A phenylalanine that follows three consecutive glycines is the landmark of this site on a polymer-forming cytoskeletal protein from candidate division MSBL1. The binder is a nanobody, numbered sequentially along its chain rather than by an antibody scheme. All structures here are computer models, and all effects on binding are predicted from them, not measured.

Target sequence: MGSEENKTVEYSGDVSGDYSGDFEVTVDFEKGRVEGTFRGGGFGIDVTGSVSDKGIKAEGSVMGQTVKISGKVSEDRSSIEGKWEVPRFGSGEWKGTKSQ

Starting nanobody: QVQLVESGGGSVQAGGSLRLSCAASGYTSSIALIAWFRQAPGKGDERVAVILTPFGLTNYADSVKGRFTISQDNAKNTVYLQMNSLKPEDTALYYCASIDKKGPADYYDNWGQGTQVTVSS

Each round makes replacements in the best design so far and is compared with it.

## Round 1: K101W+G103H

In CDR3, Lys101 rests on the target's Tyr19 and shares a backbone hydrogen bond with its Ser20, which the binder's Gly103 grazes. True or false: K101W+G103H is predicted to outperform the starting design.

Result: False, it is predicted to underperform. No reliable placement on the target emerges. Two added rings may crowd this backbone contact, though neither is tested alone.

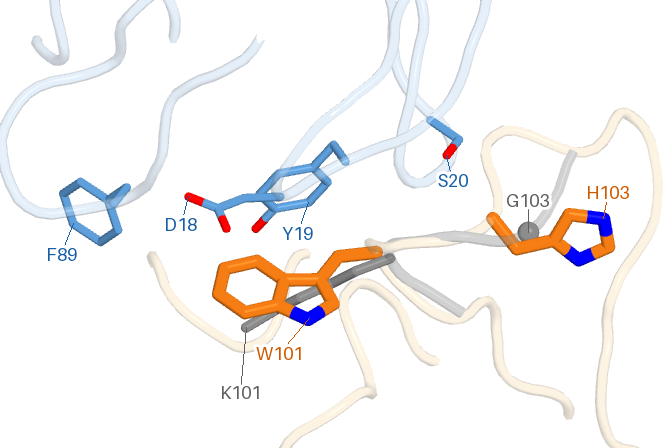
K101W+G103H overlaid on the earlier pose near Tyr19 and Ser20, with old side chains gray, new ones orange and target residues blue. In every panel, a dashed line is a polar contact in that particular model; the description keeps to bonds found in a majority of the models.

## Round 2: K101V+D106S

Lys101 still lies against the target's Tyr19, while Asp106 brushes its Arg39, Gly42 and Phe43. How would you characterise the effect of K101V+D106S?

Result: Unfavourable: predicted binding suffers, and the pose is uncertain. Lost lysine reach or lost negative charge could be responsible.

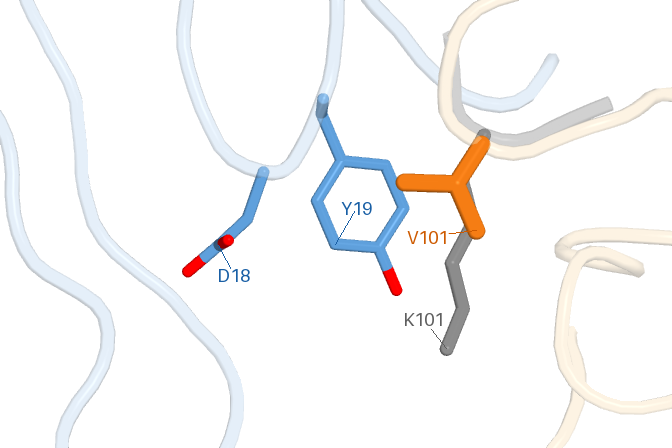
K101V overlaid on the earlier pose beside the target's Asp18 and Tyr19.

## Round 3: F55I+L57V

In CDR2, Phe55 contacts the target's Phe43, Gln65, Val86 and Phe89, and Leu57 meets its Met63. With F55I+L57V as the only difference, would binding remain the same?

Result: Yes, predicted binding is about the same, and the starting design stays. Ile55 touches the target's Gln65, Arg88 and Phe89, and Val57 keeps Met63. The binder's Asp106 gains a salt bridge to Arg39, while its Lys102 loses a hydrogen bond to Ser20. These shifts may cancel.

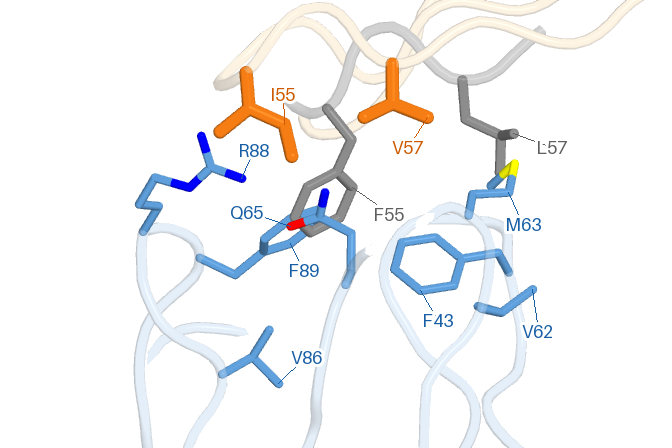
F55I+L57V near the target's Met63, Gln65, Arg88 and Phe89.

## Round 4: A105T

Ala105 in CDR3 sits against the target's Arg39. Is A105T likely to gain or lose affinity?

Result: It is predicted to lose affinity, with no dependable pose. Threonine branches right beside the backbone, which may fit poorly here.

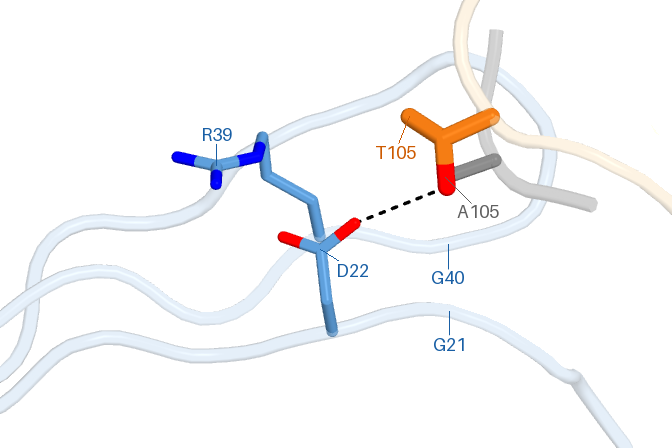
A105T beside the target's Asp22, Arg39 and Gly40.

## Round 5: L33F+K101I

Leu33 in CDR1 touches the target's Gly42, and Lys101 its Tyr19 and Ser20. True or false: L33F+K101I would bind better in the model.

Result: False, modelled binding is weaker and the placement unresolved. Every variant replacing Lys101 has lost ground, but always with a second replacement that could be to blame.

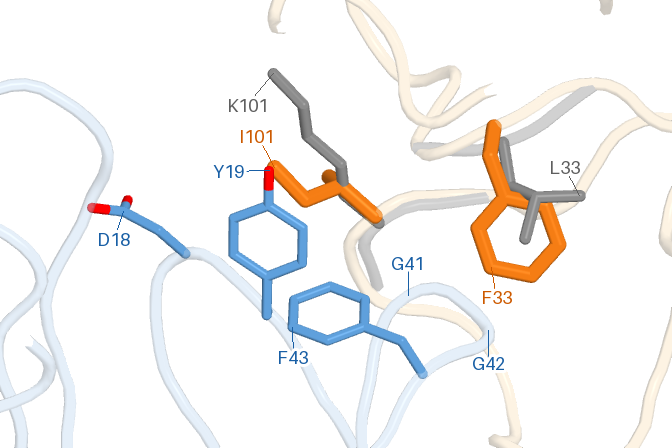
L33F+K101I overlaid on the earlier pose near the target's Tyr19 and Gly42.

## Round 6: K102R+D106V

Lys102 in CDR3 contacts the target's Asp18 and hydrogen-bonds to Ser20 through its own backbone. Asp106 skims the target around Arg39. What effect does K102R+D106V have?

Result: Unfavourable: computed binding declines, without a trustworthy pose. Arginine preserves the positive charge, so suspicion falls on its bulkier tip or the lost aspartate.

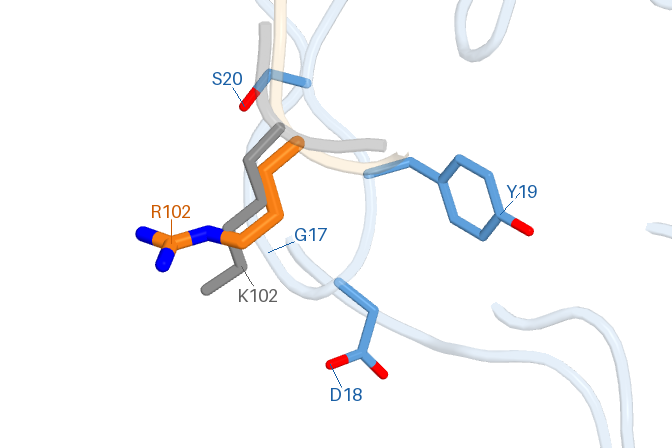
K102R overlaid on the earlier pose near the target's Asp18 and Ser20.

## Round 7: L33Y

Leu33 faces the target's Gly42. If L33Y were the only change, would binding hold steady?

Result: No, it is predicted to decrease, and the model cannot settle the complex. Together with round 5, this suggests too little room for a ring at position 33.

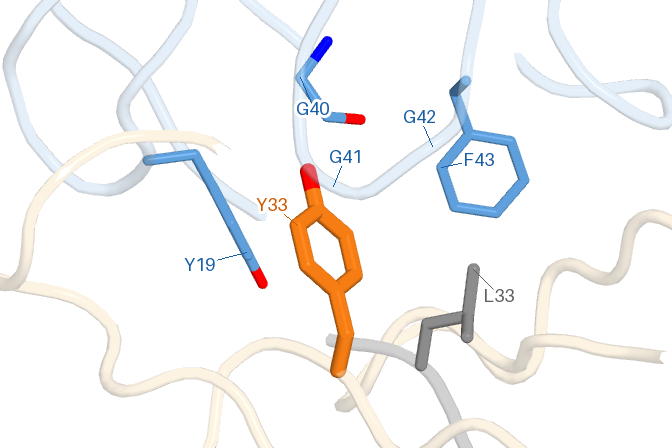
L33Y by the target's Gly41, Gly42 and Phe43.

## Round 8: D106N

Asp106 makes only glancing contact with the target's Arg39, Gly42 and Phe43. Should D106N gain or lose affinity?

Result: A loss is predicted, and the pose is unreliable. Asparagine keeps the size but removes the charge, so an acid near Arg39 may matter, consistent with rounds 2 and 6.

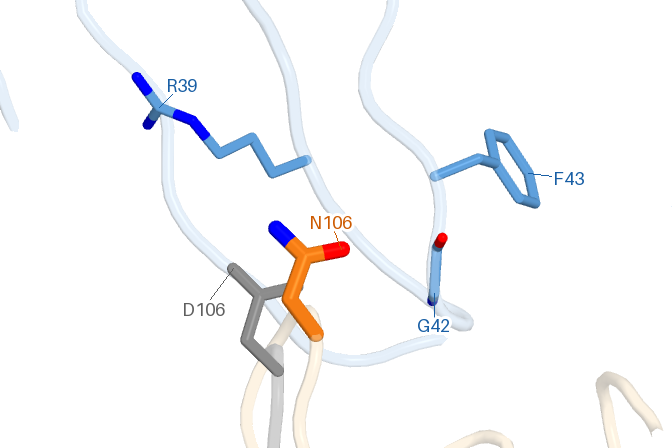
D106N near the target's Arg39, Gly42 and Phe43.

## Round 9: G56A+A105Y

Gly56 in CDR2 has no lasting target contact, and Ala105 leans on the target's Arg39. True or false: G56A+A105Y is predicted to outperform the starting design.

Result: True, predicted binding improves, making this the best design so far. Tyr105 spreads over the target's Asp22, Arg39, Gly40 and Gly42, forming a backbone-to-backbone hydrogen bond with Gly42. The binder's Lys102 trades its bond to Ser20 for one to Gly17's backbone, and its Ile99 eases off Gly41. Glycines leave backbone exposed, plausibly suiting a flat ring. Ala56 makes no steady contact, but could contribute by shaping its loop.

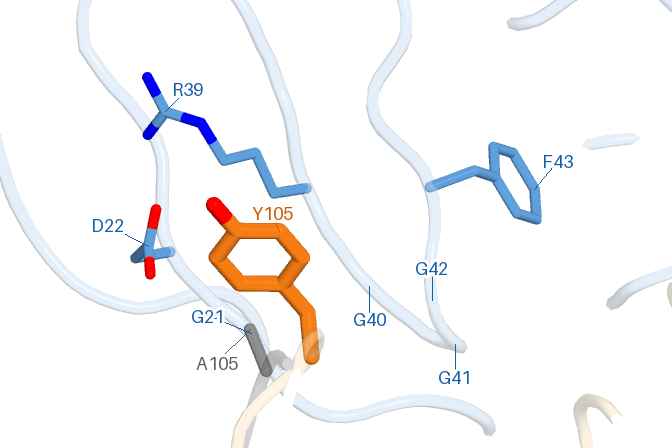
A105Y with the target's Asp22, Arg39, Gly40 and Gly42.

## Round 10: T53A

Thr53 in CDR2 has no consistent contact with the target. How does T53A affect binding?

Result: Unfavourably: predicted binding weakens and the pose becomes doubtful. Contacts do not explain this, though threonine may support the loop's shape.

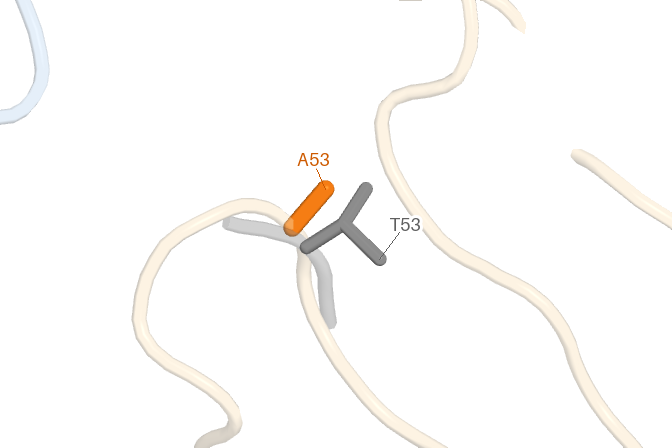
T53A, with no target residue close enough to draw.

## Round 11: Y105N

Tyr105 covers the target's Asp22, Arg39, Gly40 and Gly42. Would binding stay the same with Y105N alone?

Result: No, it is predicted to fall sharply, leaving no convincing pose. Ala56 is still present, so the tyrosine itself matters, probably for a broad surface that asparagine lacks.

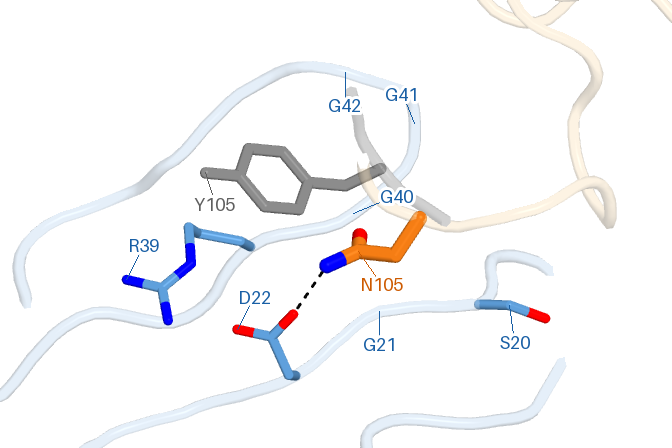
Y105N near the target's Arg39 and Gly40 to Gly42.

## Round 12: F55M+Y105E

Phe55 now touches the target's Gln65 and Phe89, and Tyr105 lies along its Arg39 and neighbouring glycines. Is F55M+Y105E likely to raise or lower affinity?

Result: Predicted affinity is far lower, and the placement uncertain. Glutamate could in principle pair with Arg39, but losing the tyrosine ring probably costs more. Met55's share is unknown.

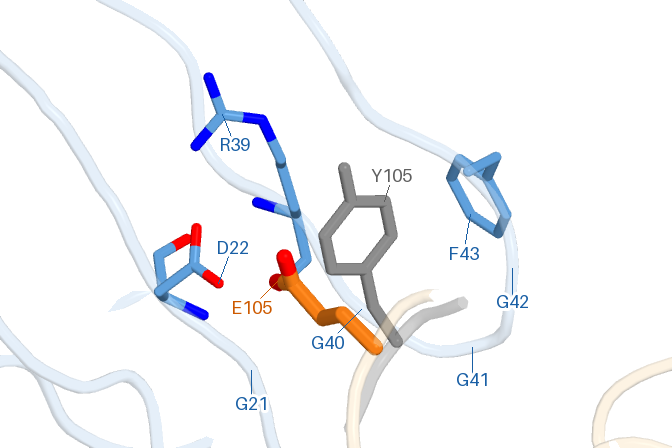
Y105E overlaid on the earlier pose near the target's Asp22 and Arg39.

## Round 13: I99Y

Ile99 in CDR3 just reaches the target's Gly41 and Gly42. True or false: I99Y would beat the best design so far.

Result: False, it is predicted to bind far worse, with no settled pose. Light contact need not mean spare room: a ring here may collide with the glycine loop.

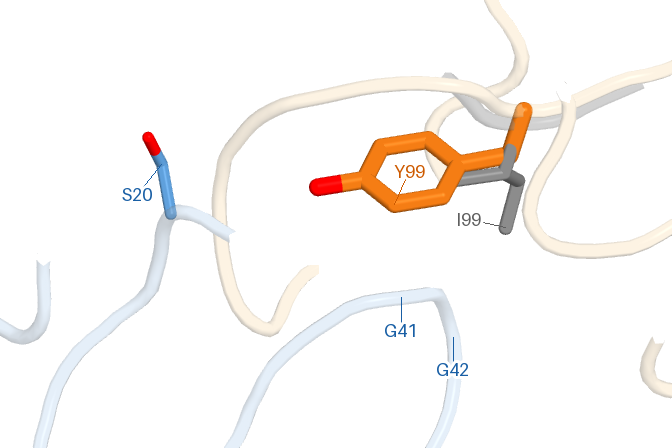
I99Y overlaid on the earlier pose by the target's Gly41 and Gly42.

## Round 14: L33S+V50L

Leu33 rests on the target's Gly42, while Val50 in CDR2 makes no steady contact. How would you characterise L33S+V50L?

Result: Favourable: predicted binding improves, and both replacements carry forward. Ser33 hydrogen-bonds to the target's Gly41 backbone, and Leu50 meets Gly42 and Phe43. The binder's Leu57 and Asn59 also reach Phe43, and Leu57 adds Val62, while Ala32 releases Gly41 and Lys102 releases Asp18. Shrinking one side chain while lengthening another may seat the glycine loop better, though neither is tested alone.

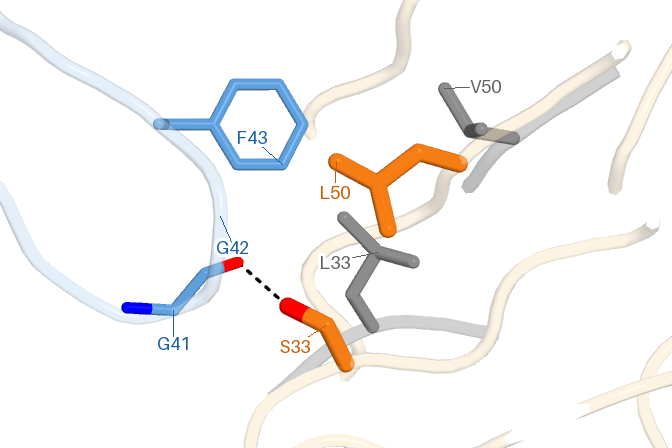
L33S+V50L with the target's Gly41, Gly42 and Phe43.

## Round 15: A32Y+Y105H

Ala32 in CDR1 touches the target's Tyr19. Tyr105 keeps its contacts and now also hydrogen-bonds to the target's Arg39. Would A32Y+Y105H leave binding unchanged?

Result: No, computed binding drops steeply, and the pose is unresolved. Histidine's smaller ring may cover too little, Tyr32 may crowd Tyr19, or both.

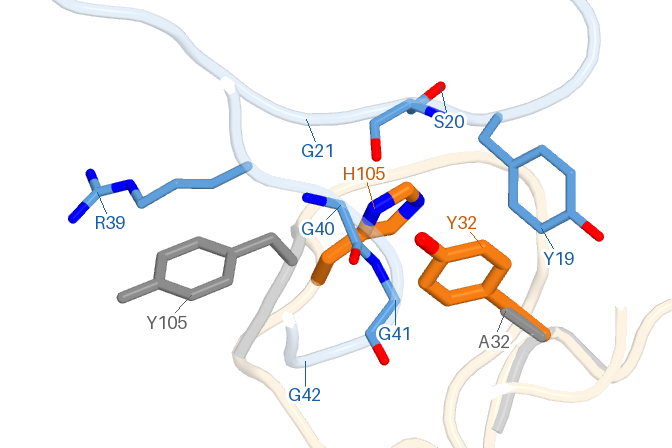
A32Y+Y105H overlaid on the earlier pose near the target's Tyr19 and Arg39.

## Round 16: L57Y+Y105L

Leu57 nestles against the target's Phe43, Val62 and Met63, and Tyr105 spans its Arg39 and nearby glycines. Does L57Y+Y105L gain or lose affinity?

Result: A large loss is predicted, with no credible placement. Leucine offers neither a flat face nor a hydroxyl, which may explain it, although Tyr57 could also be too bulky.

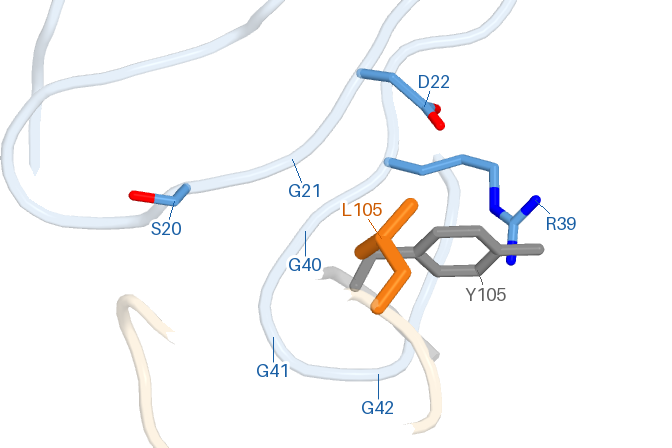
Y105L near the target's Arg39 and Gly40 to Gly42.

## Round 17: D106E+D109A

Neither Asp106 nor Asp109 in CDR3 now holds a steady target contact. True or false: D106E+D109A is predicted to outperform the best design so far.

Result: True, predicted binding strengthens, and the pair is kept. Glu106 reaches the target's Gly42, and the binder's Tyr105 adds a backbone-to-backbone hydrogen bond with Gly41. Extra length with the same charge may help, but Ala109, though away from the target, could act by reshaping CDR3.

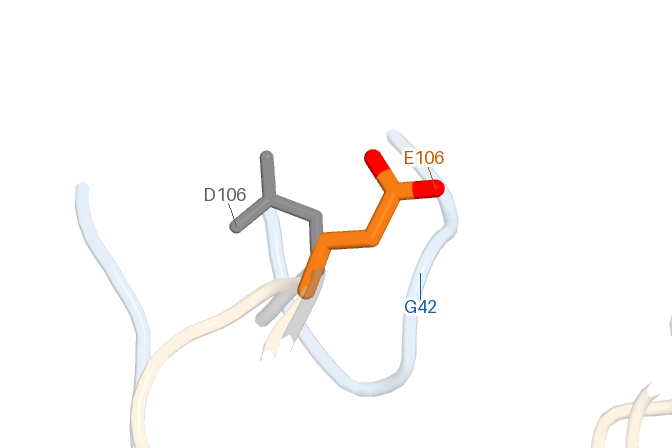
D106E beside the target's Gly42.

## Round 18: P54Q

Pro54 in CDR2 lightly brushes the target's Tyr19 and Phe89. What is the effect of P54Q?

Result: Favourable: modelled binding improves, and the replacement stays. Gln54 hydrogen-bonds to the target's Tyr19 and to the backbone of Phe89, also lying against that residue. The binder's Phe55 gains contact with Val62. Glutamine's long, polar side chain apparently bridges groups that proline cannot.

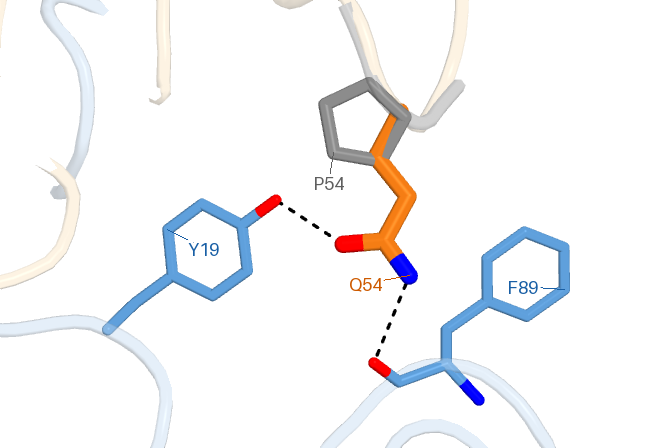
P54Q with the target's Tyr19 and Phe89.

## What the predictions favour

The best design overall carries L33S+V50L+P54Q+G56A+A105Y+D106E+D109A. It is predicted to bind far better than the start, with a confidently modelled interface.

Final nanobody: QVQLVESGGGSVQAGGSLRLSCAASGYTSSIASIAWFRQAPGKGDERVALILTQFALTNYADSVKGRFTISQDNAKNTVYLQMNSLKPEDTALYYCASIDKKGPYEYYANWGQGTQVTVSS

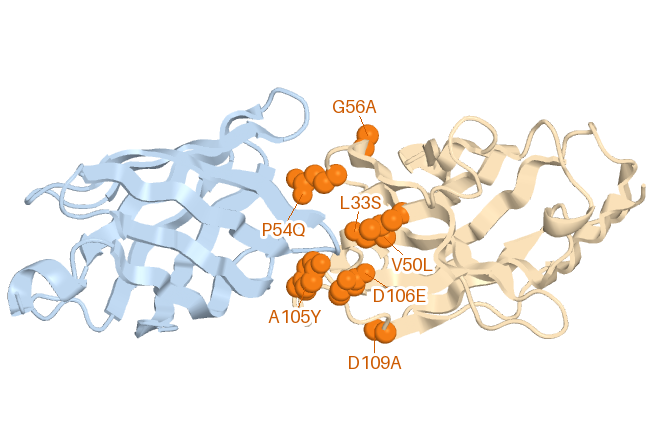
The final complex, with the target pale blue, the binder pale orange and the changed side chains as orange spheres.

Around the target's Arg39 and Gly40 to Gly42, the predictions favour tyrosine at binder position 105, small polar serine at 33 and an acid at 106. The target's Phe43, Val62, Met63, Val86 and Phe89 suit hydrophobic side chains at 50, 52, 55 and 57, with some latitude at the last two. Glutamine at 54 links the target's Tyr19 and Phe89, while the binder's Ala32, Lys101 and Lys102 hold the stretch from Gly17 to Ser20.

The predictions argue against rings at 33 or 99, removing the charge at 106, trimming Thr53 to alanine and, above all, giving up Tyr105. Keeping both lysines is prudent, although they are only ever replaced alongside other residues.